# Changing a nanobody against 4a-hydroxytetrahydrobiopterin dehydratase

The target is 4a-hydroxytetrahydrobiopterin dehydratase from Gammaproteobacteria.

Target sequence: MSENNNGDDICSETEIDKYLEKHLTYWVNEGFSICRKYKTSGWQSTLMAVNAVAYLAETCWHHPDLEISYDLVSVRFTNHDAGGVTKKDLEMATRVDQLLSWTPGGDHDSVLVDPPNNIIINR

Starting nanobody, numbered sequentially rather than by an antibody scheme: QVQLQESGGGLVEAGGSLRLSCLGSGLTSSLIIMGWFRQAPGKEREFVASIVWSSGRTNYADSVKGRFTISRDNAKNTVYLQMSSLKPEDTAVYYCAGATRRGTIVWGQGTQVTVSS

Here is the predicted structure of the unmutated complex.
Amino acid sequence: MSENNNGDDICSETEIDKYLEKHLTYWVNEGFSICRKYKTSGWQSTLMAVNAVAYLAETCWHHPDLEISYDLVSVRFTNHDAGGVTKKDLEMATRVDQLLSWTPGGDHDSVLVDPPNNIIINR
Amino acid sequence: QVQLQESGGGLVEAGGSLRLSCLGSGLTSSLIIMGWFRQAPGKEREFVASIVWSSGRTNYADSVKGRFTISRDNAKNTVYLQMSSLKPEDTAVYYCAGATRRGTIVWGQGTQVTVSS
Repeated sequence: MSENNNGDDICSETEIDKYLEKHLTYWVNEGFSICRKYKTSGWQSTLMAVNAVAYLAETCWHHPDLEISYDLVSVRFTNHDAGGVTKKDLEMATRVDQLLSWTPGGDHDSVLVDPPNNIIINR
Repeated sequence: QVQLQESGGGLVEAGGSLRLSCLGSGLTSSLIIMGWFRQAPGKEREFVASIVWSSGRTNYADSVKGRFTISRDNAKNTVYLQMSSLKPEDTAVYYCAGATRRGTIVWGQGTQVTVSS
């Protein structure tokens, strides 16, 4: 077991930028936070995305700041206690992307099918 | 709407001390985190220190722990970086930064710190 608690340590700008480039290509480094805006197909899809993210955040006990409009969900992570972006923020952003961006049609191992209308329209 | 202005940079010998100040003006109450970043020539900007406005909690990059102290004076809308035991590798342009809850970031214009050996 690591004797360091590096999950709460502020990540370097290089570490953040490399992680976003490799794993979170739609996320933006804002200095103290990282953020992605998810475009949705309308209000019902927006609310579904919000609730999915809220459930995930509560399960992981690490919560984003959310901004919502009719067809847009802005998800922002920072560690307010540490005062910047930590590895917990990067992991949460990754899990949100996996949750919201996965579809059966994009997974050749899946026997499920895509819905008639996508919930998230910008990937 | 929020403006940040650094002061206190300059030339100092290794082992010396320097205090940077960051004066906020405008809607400074919208900021939830304040901090300092630095950028040496040819290098990427790196985090130095931060202070959470509501709690006063501080955090420091490992390279400056024990040598730098961030503090604030709410009455003066000012954040300070007290730098001690300065090393040549601390040479950089130091930027004050602040962020709102929405993630809008405000950067100062920077102040040069040069540590001679």

All structures and outcomes here are computed predictions, not measurements.

## Step 1: I32->L, G103->Y and I105->T

The changes fall at nanobody I32 in CDR1 and at G103 and I105 in CDR3. The starting nanobody has no reliable modelled placement, so their contacts are unknown.

Predicted affinity is higher, and this becomes the working design. T105 hydrogen-bonds to the backbone of target E30, Y103 grazes target R76, and L32 makes no consistent contact. Threonine offers a hydroxyl that isoleucine lacks, which may help anchor CDR3, though the three changes share the credit.

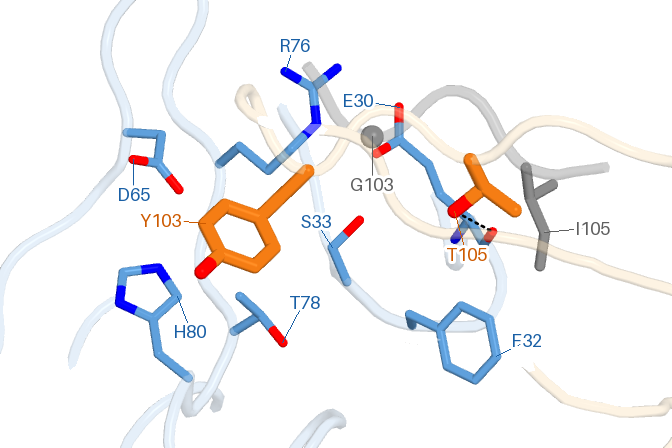
I105->T and G103->Y near target E30, F32 and R76, with old side chains gray, new ones orange and target residues blue. Only one of the repeated predictions is pictured each time, with dashes for its possible hydrogen bonds; the text counts only contacts that most of the models share.

## Step 2: A97->E, Y103->R and T104->Q

In CDR3, A97 rests against target F32, while Y103 and T104 brush target R76.

The variant ranks far lower and is set aside. It has no dependable pose, so any explanation is tentative. Glutamate would put a charge against a nonpolar ring, and R103 could repel the target's arginine.

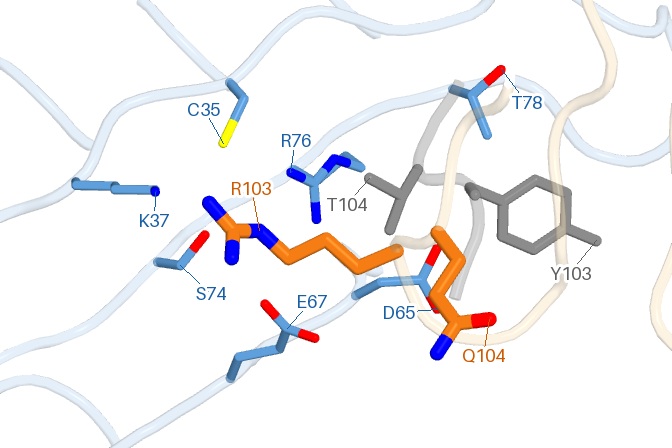
Y103->R and T104->Q laid onto the working design's pose, near target D65, E67 and R76.

## Step 3: N59->W and A97->R

N59, in CDR2, lies against target I10 and hydrogen-bonds to the backbone of target A82. A97 contacts target F32.

The calculation strongly disfavors the pair, and the docking becomes uncertain. Tryptophan probably cannot reproduce the amide's hydrogen bond, and arginine needs much more room than alanine.

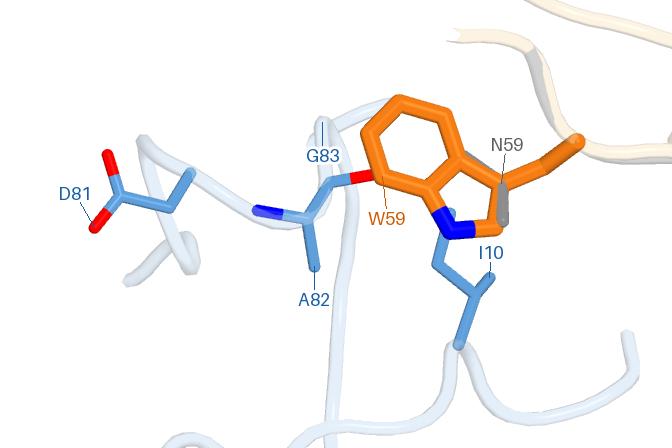
N59->W overlaid on the working design's pose, beside target I10 and A82.

## Step 4: N59->M and A97->Y

The same two nanobody positions now take uncharged replacements: N59, by target I10 and A82, and A97, by target F32.

This is a much poorer predicted binder, with no settled placement. Charge alone therefore cannot explain both this result and the previous one. Each variant removes the N59 amide and enlarges residue 97, and either change could be responsible.

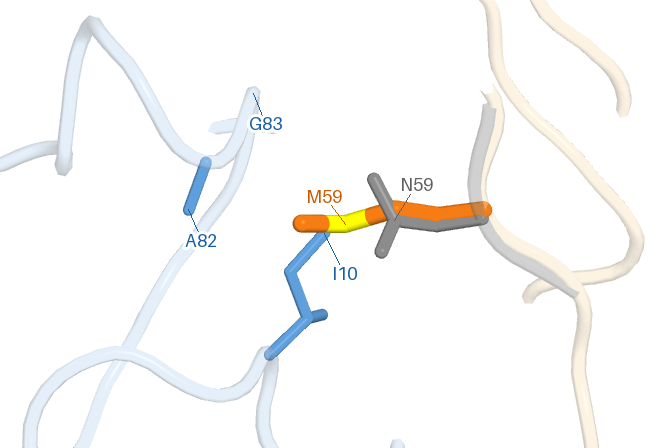
N59->M superimposed on the working design's pose, with target I10, A82 and G83.

## Step 5: G35->K and V52->I

G35, in CDR1, just reaches target F32. V52, in CDR2, skims the target loop from H80 to G83.

Predicted affinity is far lower, and the model cannot place the nanobody with confidence. A long, charged lysine where there was no side chain could crowd target F32, although isoleucine's extra carbon may also matter.

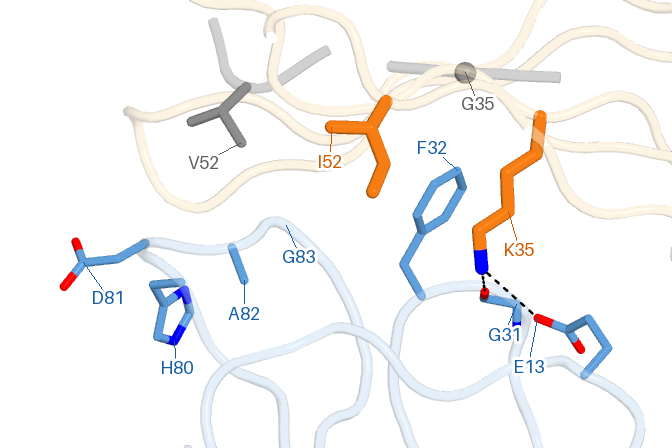
G35->K and V52->I with target F32 and H80 to G83.

## Step 6: V52->D and T105->G

V52 lightly contacts the target's H80 to G83 loop, and T105 hydrogen-bonds to the backbone of target E30.

The pair is predicted to be harmful, and the pose is no longer dependable. Aspartate would bring a negative charge near target D81, while glycine removes a hydroxyl and may make CDR3 more flexible.

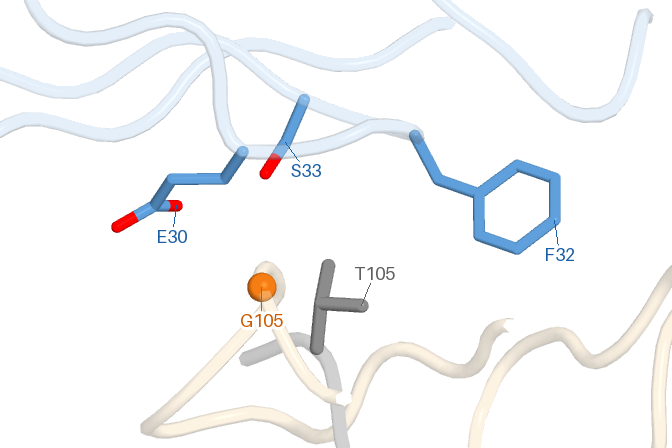
T105->G beside target E30, F32 and S33.

## Step 7: I33->D and R57->G

I33, in CDR1, sits against target F32 and G83. R57, in CDR2, leans on target A82.

The result ranks far below the working design and lacks a clear binding position. Both changes remove a side chain that rests on the target, and aspartate is probably a poor neighbor for a phenyl ring.

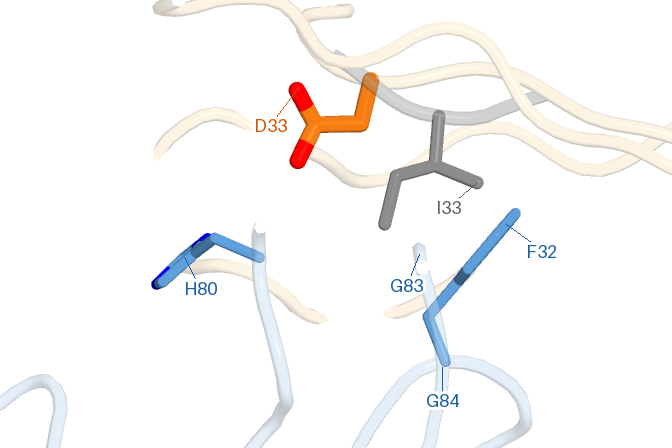
I33->D near target F32, H80 and G83.

## Step 8: I33->Y, S50->M and A97->L

Nanobody I33, S50 and A97, one from each CDR, all contact target F32. I33 also meets target G83.

These changes are strongly disfavored by the calculation, and no convincing pose remains. Hydrophobic side chains generally suit phenylalanine, but enlarging three of its neighbors at once probably overfills the space around it.

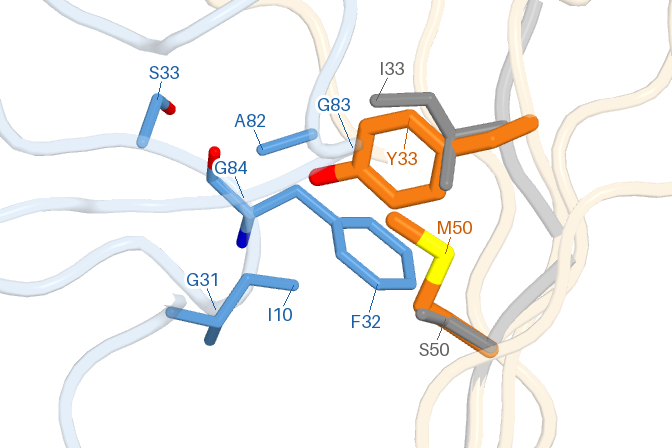
I33->Y and S50->M laid onto the working design's pose, around target F32 and G83.

## Step 9: Y103->H and T105->R

Y103 has only a glancing contact with target R76, while T105 bonds to the backbone of target E30.

The nanobody becomes a much poorer predicted binder, and its placement is uncertain. An arginine near a glutamate looks attractive, but the existing bond is to the backbone, which a short side chain may reach more easily. The smaller, more polar ring at 103 could also contribute.

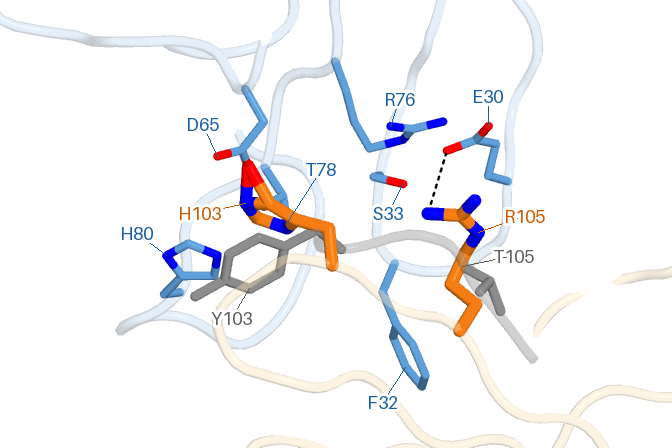
Y103->H and T105->R with target E30, F32 and R76.

## Step 10: S50->F and Y103->T

S50 lies against target F32, and Y103 sits at the edge of target R76.

Predicted affinity is lower, with no reliable pose to inspect. There may be no room for a second ring beside target F32. Tyrosine may also matter more than its faint contact suggests.

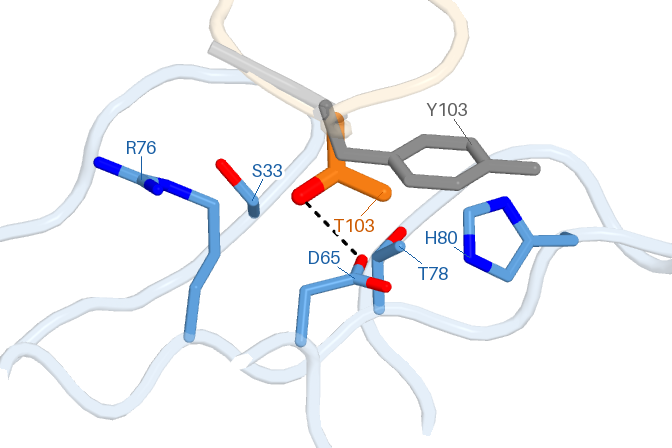
Y103->T near target D65, R76 and T78.

## Step 11: S50->N, V52->M and Y103->N

S50 contacts target F32, V52 brushes the target's H80 to G83 loop, and Y103 grazes target R76.

The combination is predicted to be very harmful and leaves the docking unresolved. Both CDR2 residues grow while CDR3 loses an aromatic ring, so crowding and lost packing are both plausible causes.

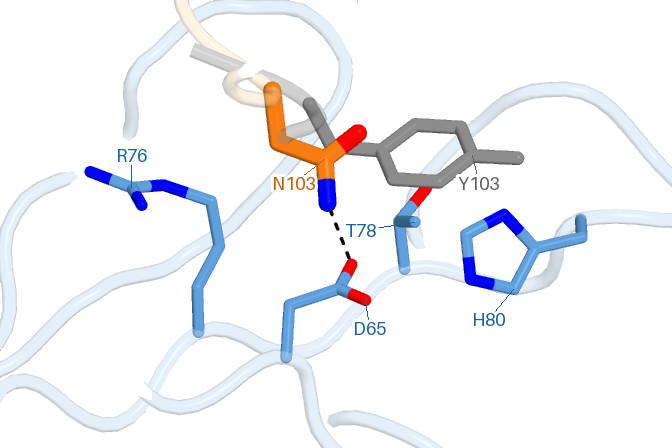
Y103->N with target D65, R76, T78 and H80.

## Step 12: R57->K, A97->T and R102->K

R57 rests on target A82 and A97 on target F32. R102, in CDR3, makes marginal contact with target E67 and R76.

Although the changes are conservative, the variant ranks lower and has no trustworthy pose, so the design from step 1 remains the working design. Lysine keeps arginine's charge but loses its flat, hydrogen-bonding head, and even threonine may be too large at 97.

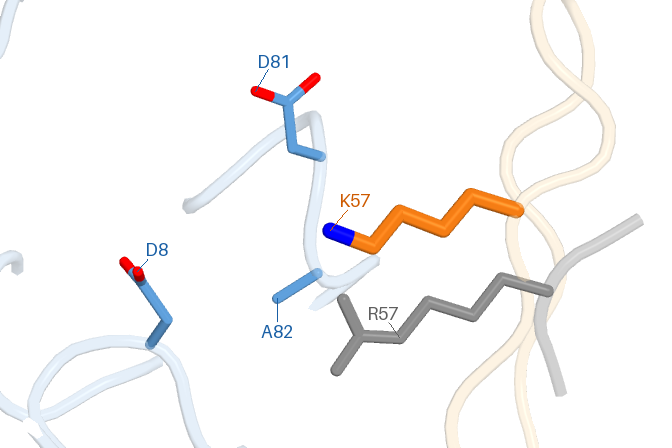
R57->K beside target D8, D81 and A82.

## Step 13: R102->S and T104->R

R102 is loosely in contact with target E67 and R76, both on strands. T104 just reaches target R76.

The calculation favors this pair, which is carried forward as the working design. R104 forms a salt bridge with target E67 and lies along target R76, despite their like charges. S102 only brushes target D65, E67 and R76, and T105 now also packs against target E30. The positive charge seems better placed at 104 than at 102, although neither change is tested alone.

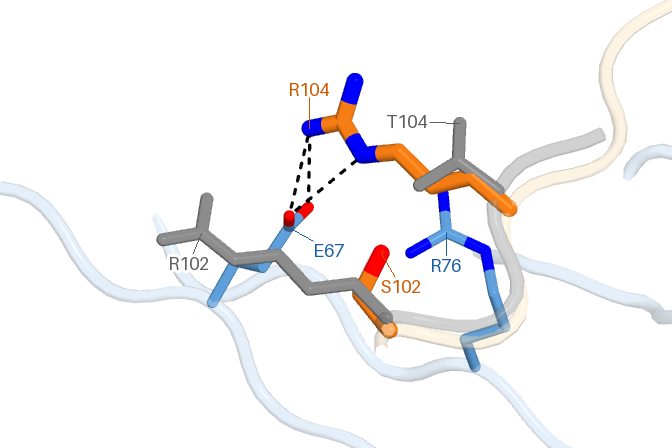
T104->R and R102->S with target E67 and R76.

## Step 14: T28->N and A99->L

T28, in CDR1, has no lasting contact with the target. A99, in CDR3, sits against target F32.

Predicted affinity is much higher, and this becomes the working design. L99 contacts target T78 as well as F32, while N28 still makes no consistent contact. Elsewhere, nanobody L32 and I33 now meet target H80, and S50 hydrogen-bonds to the backbone of target G83. Leucine probably fills a gap and helps seat the neighboring loops, though an indirect effect of N28 cannot be excluded.

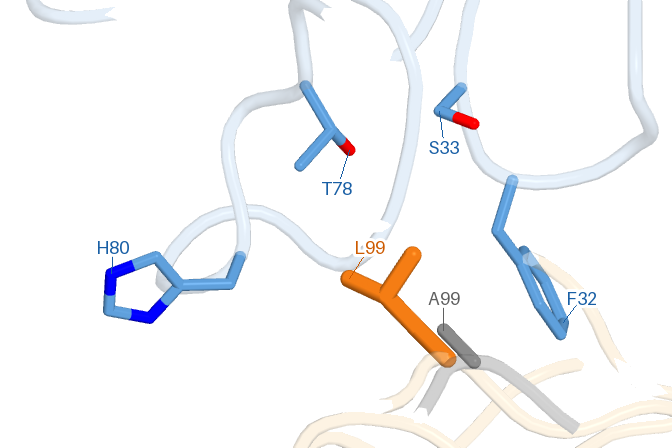
A99->L among target F32, S33, T78 and H80.

## Step 15: V52->I and R104->N

V52 now packs against target D81. R104 pairs with target E67 and lies along target R76.

The variant ranks far lower and is not kept. N104 has no stable contact, while I52 touches target D81 and G83. Nanobody L32 and I33 lose target H80, and framework F47 loses target E13. A salt bridge from nanobody R45 to target E13 and a backbone hydrogen bond from Y103 to target R76 appear, but evidently do not compensate. Losing the E67 salt bridge is a likely cause, and isoleucine may also shift the fit.

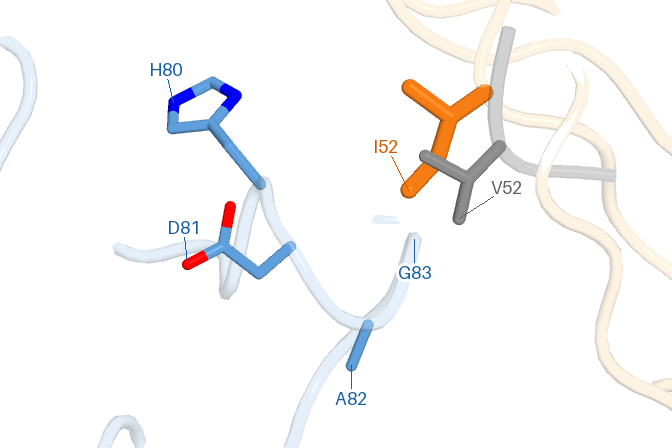
V52->I against target H80, D81, A82 and G83.

## Step 16: M34->A, Y103->L and T105->Q

M34, in CDR1, is barely within reach of target F32. Y103 by now packs against target P64, D65, R76, F77, T78 and H80, and makes a backbone hydrogen bond with target S33. T105 rests on target E30 and hydrogen-bonds to the backbones of target E30 and F32.

This is a much poorer predicted binder, so the working design stands. Of tyrosine's partners, L103 keeps only target D65. Q105 retains its packing and the bond to target F32 but loses the bond to E30, and A34 still grazes target F32. Nanobody I33, V52 and R104 also lose packing on target H80, D81 and R76, respectively. Leucine probably cannot cover the surface that the ring did, though the other changes may add to the loss.

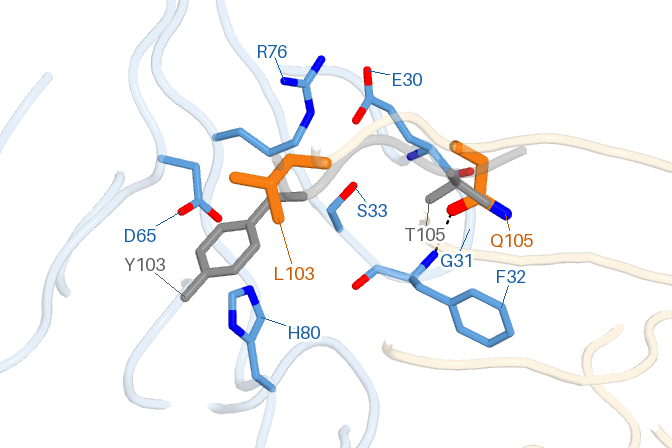
Y103->L and T105->Q with target E30, F32, D65, R76 and H80.

## What this target wants from a binder

The best design comes from step 14 and carries T28->N, I32->L, A99->L, R102->S, G103->Y, T104->R and I105->T. It ranks far above the start, and its interface is predicted with confidence.

Its sequence: QVQLQESGGGLVEAGGSLRLSCLGSGLNSSLLIMGWFRQAPGKEREFVASIVWSSGRTNYADSVKGRFTISRDNAKNTVYLQMSSLKPEDTAVYYCAGLTRSYRTVWGQGTQVTVSS

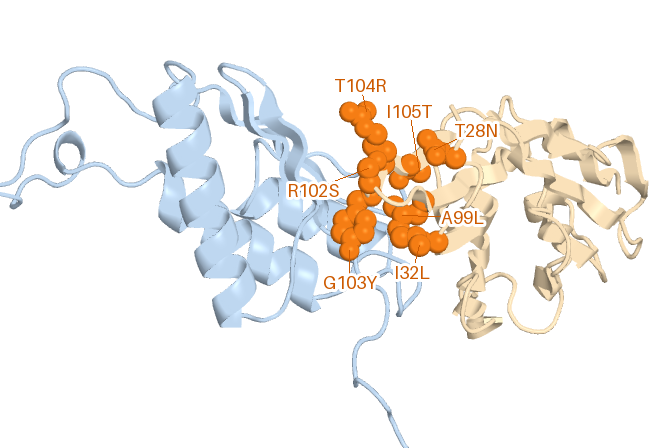
The whole complex, with the target pale blue, the nanobody pale orange and side chains that differ from the start as orange spheres.

The predictions favor a close, largely nonpolar pocket around target F32, formed by nanobody I33, F37, S50, A97 and L99. Leucine appears to suit 99, whereas every variant that enlarges 35, 50 or 97 ranks lower.

In CDR3, they favor a broad aromatic residue, Y103, lying across the target's strands, and R104 reaching target E67. The short, polar T105 pairs with the backbone of the target's E30 loop.

Along the target's H80 to G83 loop, the favored design has compact hydrophobic residues at nanobody 32, 33 and 52, with backbone hydrogen bonds from S50 and N59. R57 rests on target A82, bonds to the backbone of target D8 and forms a salt bridge with target D9. Framework F37, F47 and W107 extend the packing over target I10, E13 and G31.

The calculations argue against crowding target F32, putting charges at nanobody 33, 35 or 97, and giving up Y103, R104 or these hydrogen bonds. Since every step combines changes, each single-position preference remains an inference.